The target was an archaeal DUF2283 domain-containing protein.

Target sequence: MAEEKTPMGAVKTRIPLYSAGFDEKGHILLCEEGICLKTDEESVKVPYSYVKEVQKVKDLPLAKVLVAIELYDQVGAKVNVEVGMADMHYNELKRACGK

Starting nanobody, numbered sequentially along the chain: QVQLVESGGGLVQAGGSLRLSCAASERLDDLGLMGWFRQAPGKEREFVAAIILSRGITDYADSVKGRFTISRDNNKNTISLQMNSLKPEDTAVYYCAANPFVFNPNNENYYSHWGQGTQVTVSS

This is the structural model for those sequences.
């Protein structure tokens, strides 16, 4: 995996993201200053303060959870996303975003 | 990989109804977001309706609220669009679309899979 400095600082954690069909199709990087979300559909690099909601929607098989995230992108547009991740990564994401 | 096939289009008089269906090649539970878009001649494609499959939450364009209803049928592995009180302005090719992740449902750029479209023509 490529770890590098980003506009949000050094990368601390890489969170794999899973689609409804359980394929890994992107990631969130938890960085010093914020998050970088990357999927085929979207690329967002924003401070933690731009992340407004991080909520568990439901449990998924194999110790994963479905998570709904509401954030503002670099131009202030609201982005709502629903993605699967490991339960431990959801807890890290919440903590990092102060939720 | 996901294949979507629309059906149910046709010619109808103003005030009439049509029901569109979209069959998916994968189980609906393996898709995150499905929706309907339409394109009239000489116009840009526009959002009509969407459903977030995990929660059954629906969203509609203002122009169709109260007249159109999106629903899912897990037995047939389809979503449907019930179109009532049709107007000539509803004439368009209607496209089914889907994505494995849920993003803002009204933004066509968040849909990675598209059907071929079905023509709906509403005569005055």
């Amino acid at each position: 995996m490529a770890e590098e400095k980003t506009p949000m600082g050094a990368v601390k954690t890489r969170i794999p993201l899973y689609s409804a069909g359980f394929d890994e199709k992107g990631h969130i990087l938890l960085c010093e200053e914020g998050i970088c979300l990357k999927t085929d559909e979207e690329s967002v690099k924003v401070p933690y303060s731009y992340v407004k909601e991080v909520q568990k929607v439901k449990d998924l098989p194999l110790a994963k959870v479905l998570v709904a995230i509401e954030l503002y992108d670099q131009v202030g547009a609201k982005v709502n996303v629903e993605v699967g991740m490991a339960d431990m990564h959801y807890n890290e994401l919440k903590r990092a975003c102060g939720k | 990989q996901v294949q979507l096939v629309e059906s149910g289009g046709g010619l109808v008089q103003a005030g009439g109804s049509l029901r569109l269906s979209c069959a998916a090649s994968e189980r609906l539970d393996d898709l995150g977001l499905m929706g309907w878009f339409r394109q009239a001649p000489g116009k840009e494609r526009e959002f009509v309706a969407a459903i977030i499959l995990s929660r059954g939450i629906t969203d509609y364009a203002d122009s169709v609220k109260g007249r159109f209803t999106i629903s899912r049928d897990n037995n047939k592995n389809t979503i449907s669009l019930q179109m009532n009180s049709l107007k000539p302005e509803d004439t368009a090719v209607y496209y089914c679309a889907a994505n494995p992740f849920v993003f803002n449902p009204n933004n066509e750029n968040y849909y990675s899979h598209w059907g071929q479209g079905t023509q709906v023509t509403v005569s005055s």

All structures and binding effects described here were computed rather than measured.

The first trial made the substitution Ser54→Pro in the nanobody's CDR2 loop, where the serine formed a hydrogen bond with Glu82 on a strand of the target. The predicted effect was strongly negative, and the starting design remained the current lead. The variant could not be placed on the target with confidence. Proline has no hydrogen-bond donor and restricts the backbone, so it may have both removed the link to Glu82 and distorted the loop.

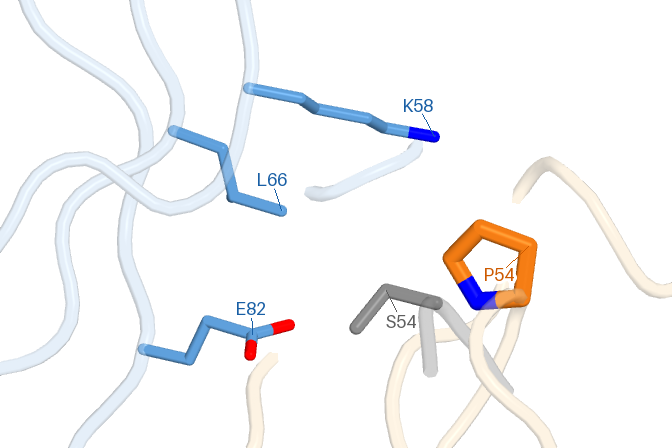
Ser54→Pro, laid onto the earlier design's pose near Lys58, Leu66 and Glu82, with the old side chain gray, the new one orange and target residues blue. Each close-up shows one of several predicted models, with close polar atoms joined by dashes; the discussion ignores those that don't recur across predictions.

Ser54→Lys replaced the same hydrogen-bonding serine with a long, positively charged side chain. This was computed to be highly unfavorable, and no reliable binding pose emerged. Although lysine can in principle pair with glutamate, its amine lies much farther from the backbone than a serine hydroxyl does and may have overshot the target's Glu82.

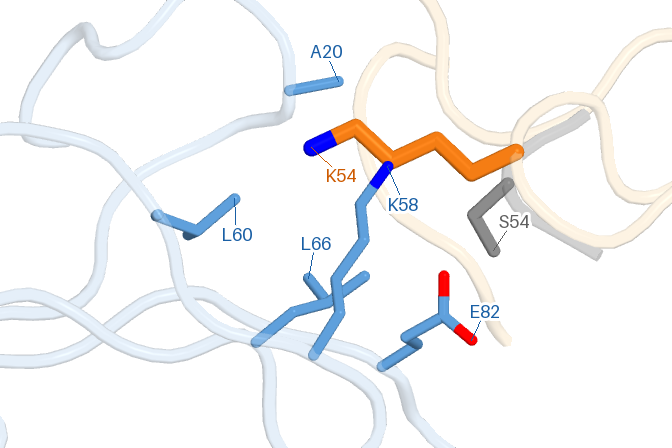
Ser54→Lys, laid onto the earlier design's pose near target residues Lys58, Leu66 and Glu82.

With Ser54→Asn, the hydroxyl that bonded to the target's Glu82 gave way to a neutral amide. The result was a large predicted loss, again without a dependable model of the complex. Asparagine can donate hydrogen bonds, so polarity alone was evidently insufficient. The size and placement of the donor probably mattered as well.

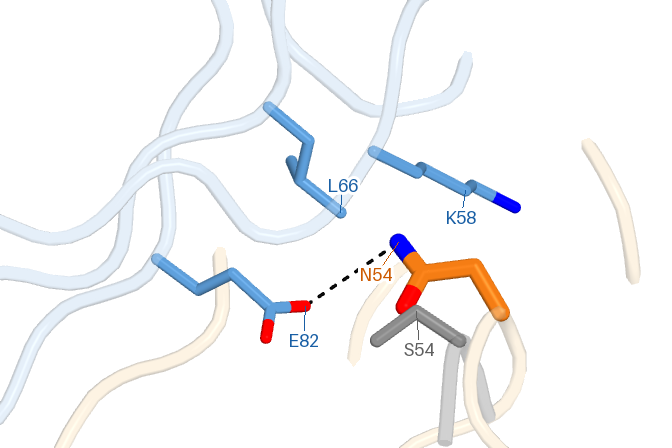
Ser54→Asn, shown with target residues Lys58, Leu66 and Glu82.

The next trial, Ser54→Arg, offered the target's Glu82 a guanidinium group in place of the serine hydroxyl. The variant was far inferior by the score, and its position on the target was uncertain. As with lysine, a complementary charge apparently could not make up for a side chain of unsuitable length. Ser54 was retained.

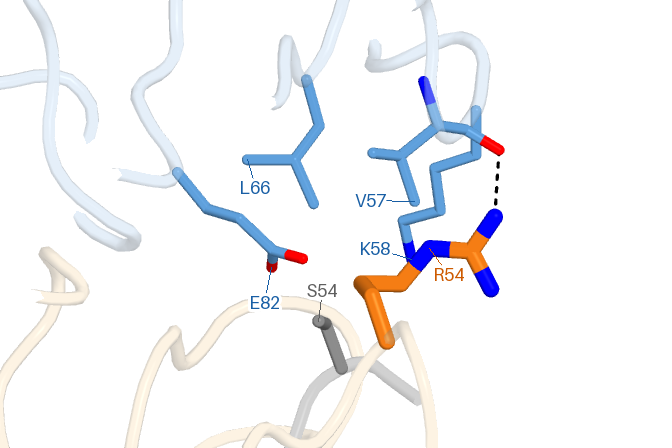
Ser54→Arg, shown with target residues Val57, Lys58, Leu66 and Glu82.

In the nanobody's CDR3, Phe103→Tyr added a hydroxyl to a ring that rested against the target's Glu41, Glu42, Val79 and Val81. The substitution was predicted to be harmful and was not kept. The tyrosine formed a hydrogen bond with the target's Thr39 and still lay against both glutamates and Val81, but it no longer packed against Val79. Elsewhere, the nanobody's Asn99 lost its hydrogen bond to Glu41. Accommodating the hydroxyl may have shifted the ring and its neighbors, so that the new bond came at the expense of more useful contacts.

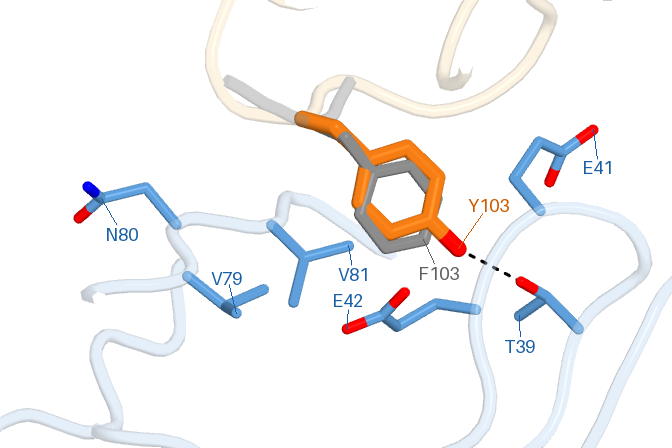
Phe103→Tyr, shown with target residues Thr39, Glu41, Glu42, Val79 and Val81.

Phe103→Asn exchanged the ring lying against those two glutamates and two valines for a small polar group. A large loss was predicted, and the modelling did not settle on a trustworthy pose. An amide might suit the target's carboxylates, but it would be a poor partner for the valines and would cover much less surface than a phenyl ring.

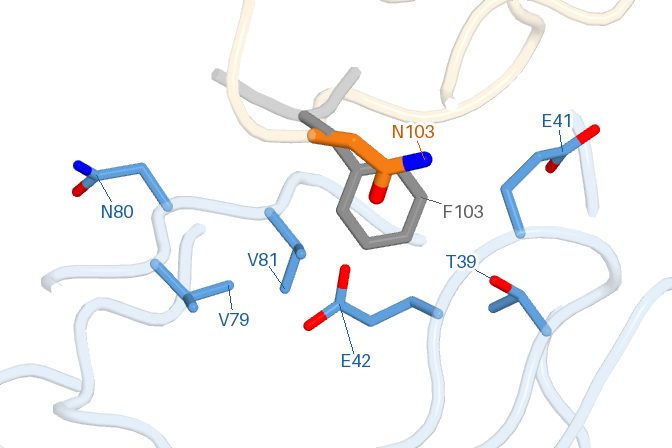
Phe103→Asn, shown with target residues Glu41, Glu42, Val79 and Val81.

Phe103→Ala reduced the same packing side chain to a methyl group. This was computed to be strongly unfavorable, with no convincing arrangement of the two proteins. Because alanine removed the ring without introducing polarity, the result suggested that nonpolar bulk was needed to fill this part of the interface. The starting design was still the current lead.

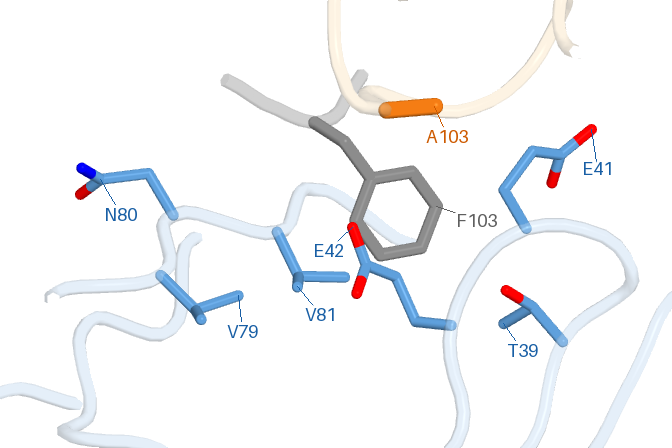
Phe103→Ala, shown with target residues Glu41, Glu42, Val79 and Val81.

Pro100→Ser altered a CDR3 residue that packed against the target's Lys25 and shared a backbone hydrogen bond with its Ala20. The predicted effect was positive, and the variant became the current lead. The serine only grazed the target's Ser19, Ala20 and Lys25, so its direct contacts did not explain the improvement. Removing the proline ring may have let the loop settle more comfortably, including the adjacent Phe101, which in the starting design lay against the target's Leu17, Tyr18, Ser19, Lys25, Thr39 and Val83.

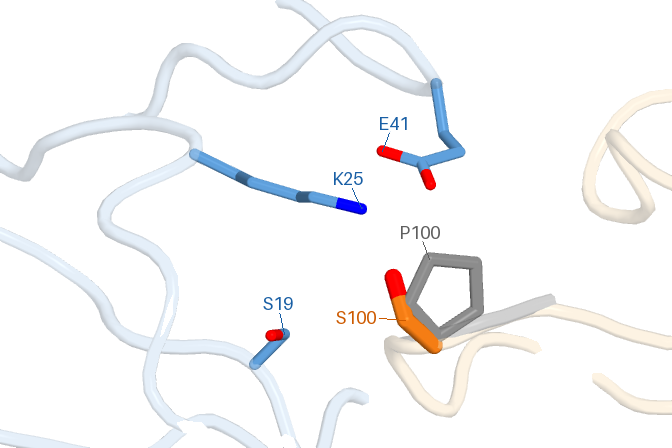
Pro100→Ser, shown with target residues Ser19, Lys25 and Glu41.

On this Ser100 background, Ile52→His changed a CDR2 residue that made only marginal contact with the target's Glu82. The substitution was predicted to be very harmful, and the complex could no longer be modelled with confidence. So faint a contact hardly accounted for the loss. The isoleucine may instead have supported the shape of CDR2 in a way that a flat, polar imidazole could not.

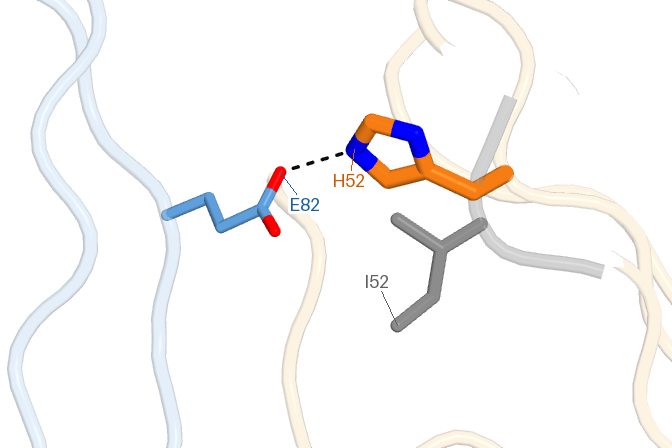
Ile52→His, shown with target residue Glu82.

Phe103→Asn was then tried in the current lead, where the phenylalanine contacted the target's Thr39, Glu41, Glu42 and Val81. The predicted effect was strongly negative, and the pose was once more unreliable. The ring's surroundings differed a little with serine at position 100, but the interface appeared to depend on its bulk in both backgrounds.

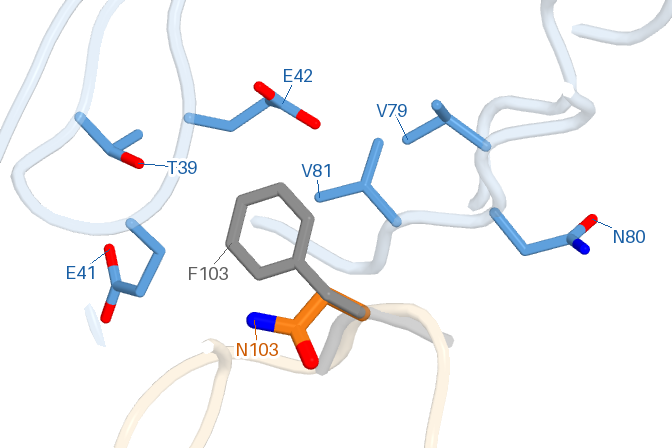
Phe103→Asn, laid onto the earlier design's pose near target residues Thr39, Glu41, Glu42 and Val81.

Arg55→Lys conserved the positive charge of a CDR2 residue that lay against the target's Val57 and formed a salt bridge with its Glu82. The variant was inferior by the score and was set aside. Lysine kept the contact with Val57 but did not form the salt bridge. Arginine reaches farther and spreads its charge over a flat group with several hydrogen-bond donors, which probably allowed it to engage the carboxylate while its stem remained against the valine.

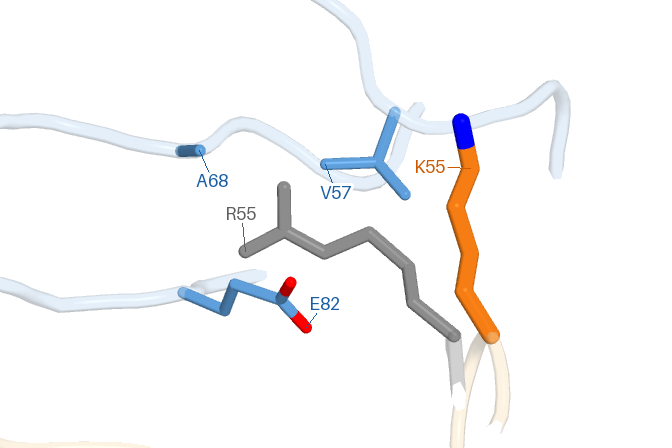
Arg55→Lys, shown with target residues Val57, Ala68 and Glu82.

Arg55→Asn placed a short, neutral side chain where the arginine had spanned the target's Val57 and Glu82. This brought a large predicted loss and left the binding mode unresolved. Asparagine had neither the charge for a salt bridge nor a long nonpolar stem to lay against the valine, so it probably gave up both interactions.

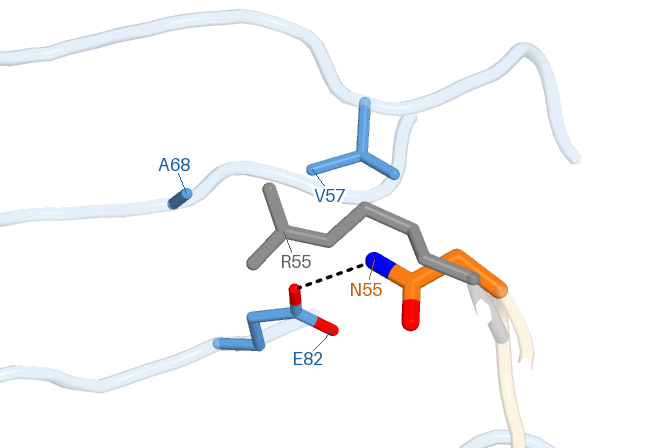
Arg55→Asn, shown with target residues Val57, Ala68 and Glu82.

Ser54→Thr added a methyl group to the CDR2 side chain that hydrogen-bonded to the target's Glu82. The substitution was predicted to be helpful, and the design carrying both Thr54 and Ser100 became the current lead. Threonine preserved the bond to Glu82 and gained a packing contact with the target's Leu66. Unlike proline, lysine, asparagine or arginine, it held a hydroxyl at the same distance from the backbone as serine did. The extra methyl thus seemed to add nonpolar contact without disturbing the polar one.

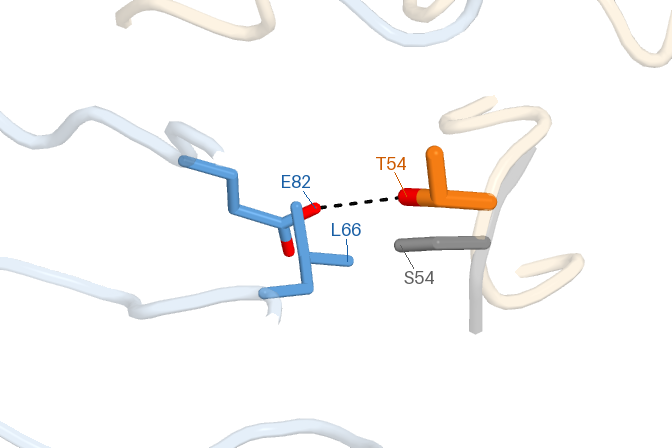
Ser54→Thr, shown with target residues Leu66 and Glu82.

In CDR1, Asp30→Leu replaced an acidic residue that rested on Gly21 in a loop of the target. The change was predicted to be harmless but offered no clear advantage, so the current lead kept Asp30. Leucine touched Gly21 just as aspartate had. Glycine has no side chain to complement, which may explain why charged and nonpolar residues of similar size served about equally well.

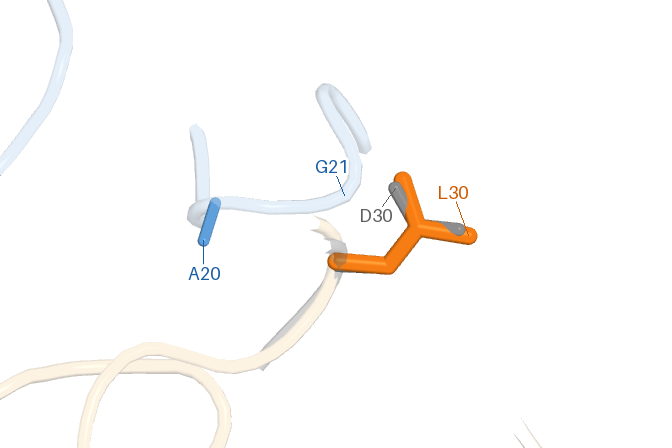
Asp30→Leu, shown with target residues Ala20 and Gly21.

Asn104→Ile concerned a CDR3 residue that hydrogen-bonded to the backbone of the target's Lys78 and Asn80, and whose own backbone also paired with that of Asn80. It was computed to be highly unfavorable, and no credible pose was obtained. The exposed edge of a strand presents polar groups that an asparagine amide can satisfy. Isoleucine's side chain could make no such bonds, and its branching may also have hindered the backbone pairing.

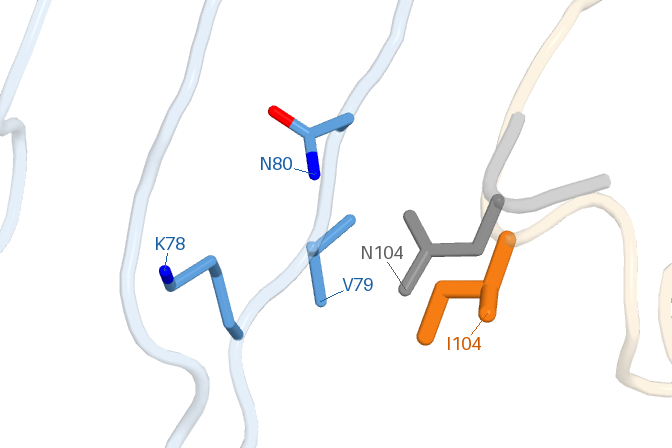
Asn104→Ile, shown with target residues Lys78, Val79 and Asn80.

Asn99→Ser shortened a CDR3 side chain that both hydrogen-bonded to the target's Glu41 and packed against it. The variant was far inferior by the score. Serine retained a hydrogen bond to Glu41 but lost the packing, while the nanobody's Ser112 began to bond to and pack against that glutamate. These contacts did not readily explain so large a loss. The asparagine may have helped to organize CDR3 around Glu41, in which case the Ser112 contacts reflected a less favorable arrangement. Asn99 stayed in the current lead.

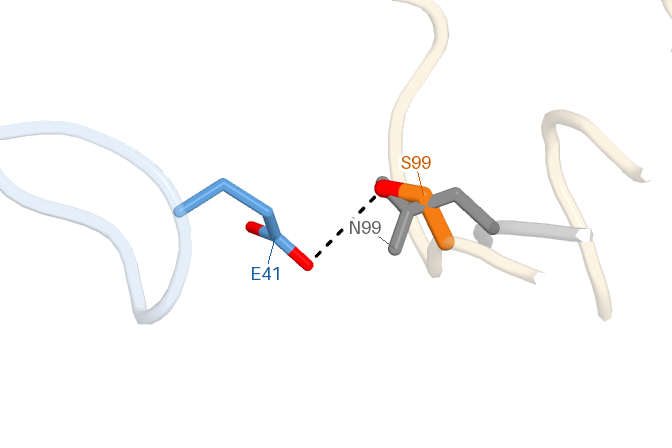
Asn99→Ser, shown with target residue Glu41.

Asn104→Pro put a cyclic residue at the position that bonded to the backbone of the target's Lys78 and Asn80. The predicted effect was strongly negative, with no well-defined placement of the nanobody. Proline lacks both the side-chain amide and a backbone NH, so it was poorly equipped to pair with a strand. Together with the isoleucine result, this pointed to hydrogen bonding as the main role of position 104.

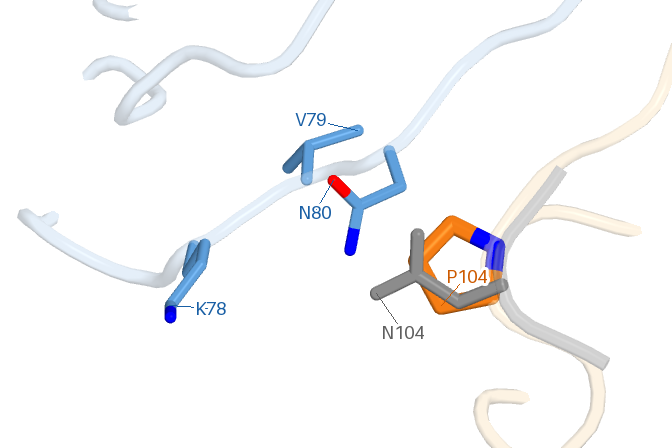
Asn104→Pro, shown with target residues Lys78, Val79 and Asn80.

Arg55→Leu introduced a purely nonpolar side chain where the current lead's arginine packed against the target's Val57 and Glu82 and formed a salt bridge with the latter. A large predicted loss followed. Leucine still contacted Val57, but both interactions with Glu82 disappeared. Packing on the valine therefore seemed insufficient by itself, and the milder loss with lysine suggested that positive charge had some value even without a direct salt bridge.

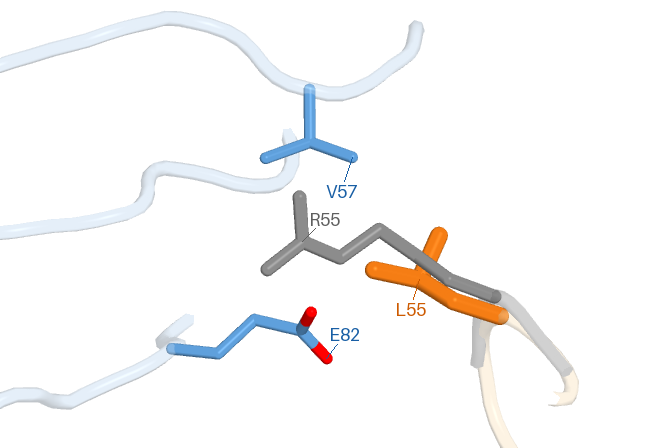
Arg55→Leu, shown with target residues Val57 and Glu82.

Arg55→Tyr replaced the same bridge between the target's Val57 and Glu82 with an aromatic ring bearing a hydroxyl. This was predicted to be very harmful, and the modelled pose was not dependable. Tyrosine offered nonpolar surface and a hydrogen-bond donor, but as a rigid, uncharged residue it probably could not reproduce the arginine's pairing with the glutamate.

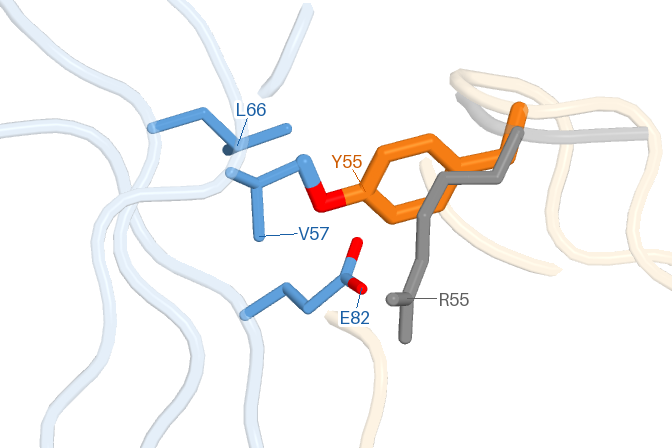
Arg55→Tyr, shown with target residues Val57, Leu66 and Glu82.

The best design overall carried Pro100→Ser and Ser54→Thr. It was far superior to the starting nanobody by the score, and its interface was predicted with confidence. In this model, Ser100 formed a hydrogen bond with the target's Lys25, which had not been seen when the serine was first introduced.

Final sequence: QVQLVESGGGLVQAGGSLRLSCAASERLDDLGLMGWFRQAPGKEREFVAAIILTRGITDYADSVKGRFTISRDNNKNTISLQMNSLKPEDTAVYYCAANSFVFNPNNENYYSHWGQGTQVTVSS

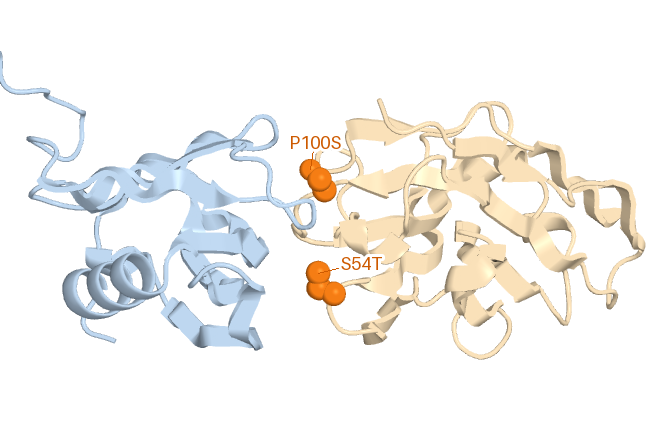
The whole final complex, with the target pale blue, the nanobody pale orange and the side chains that differ from the start as orange spheres.

The predictions favored a nanobody that engaged the target's Glu82 from several directions. Position 54 needed a short hydroxyl-bearing side chain, preferably threonine, which also reached the target's Leu66. Position 55 needed arginine to combine the salt bridge with packing on the target's Val57. In CDR3, the backbone of Val102 paired with Glu82, and the amide and backbone of Asn104 continued the bonding along the same target strand.

The rest of CDR3 supplied aromatic bulk and polar links. Phenylalanine was preferred at 103, against the target's Val79, Val81, Glu41 and Glu42, as were asparagine at 99 beside Glu41 and serine over proline at 100. The nanobody's Phe101 packed broadly, and its Tyr110 bonded to Glu42, although neither these residues nor Val102 were varied. Position 30 accepted either aspartate or leucine.

The predictions argued against proline or longer side chains at 54, histidine for Ile52, any tested replacement of Arg55, shortening Asn99 to serine, shrinking or hydroxylating Phe103, and residues unable to hydrogen-bond at 104. They favored small substitutions that left the bonds to the target's strand and glutamates in place.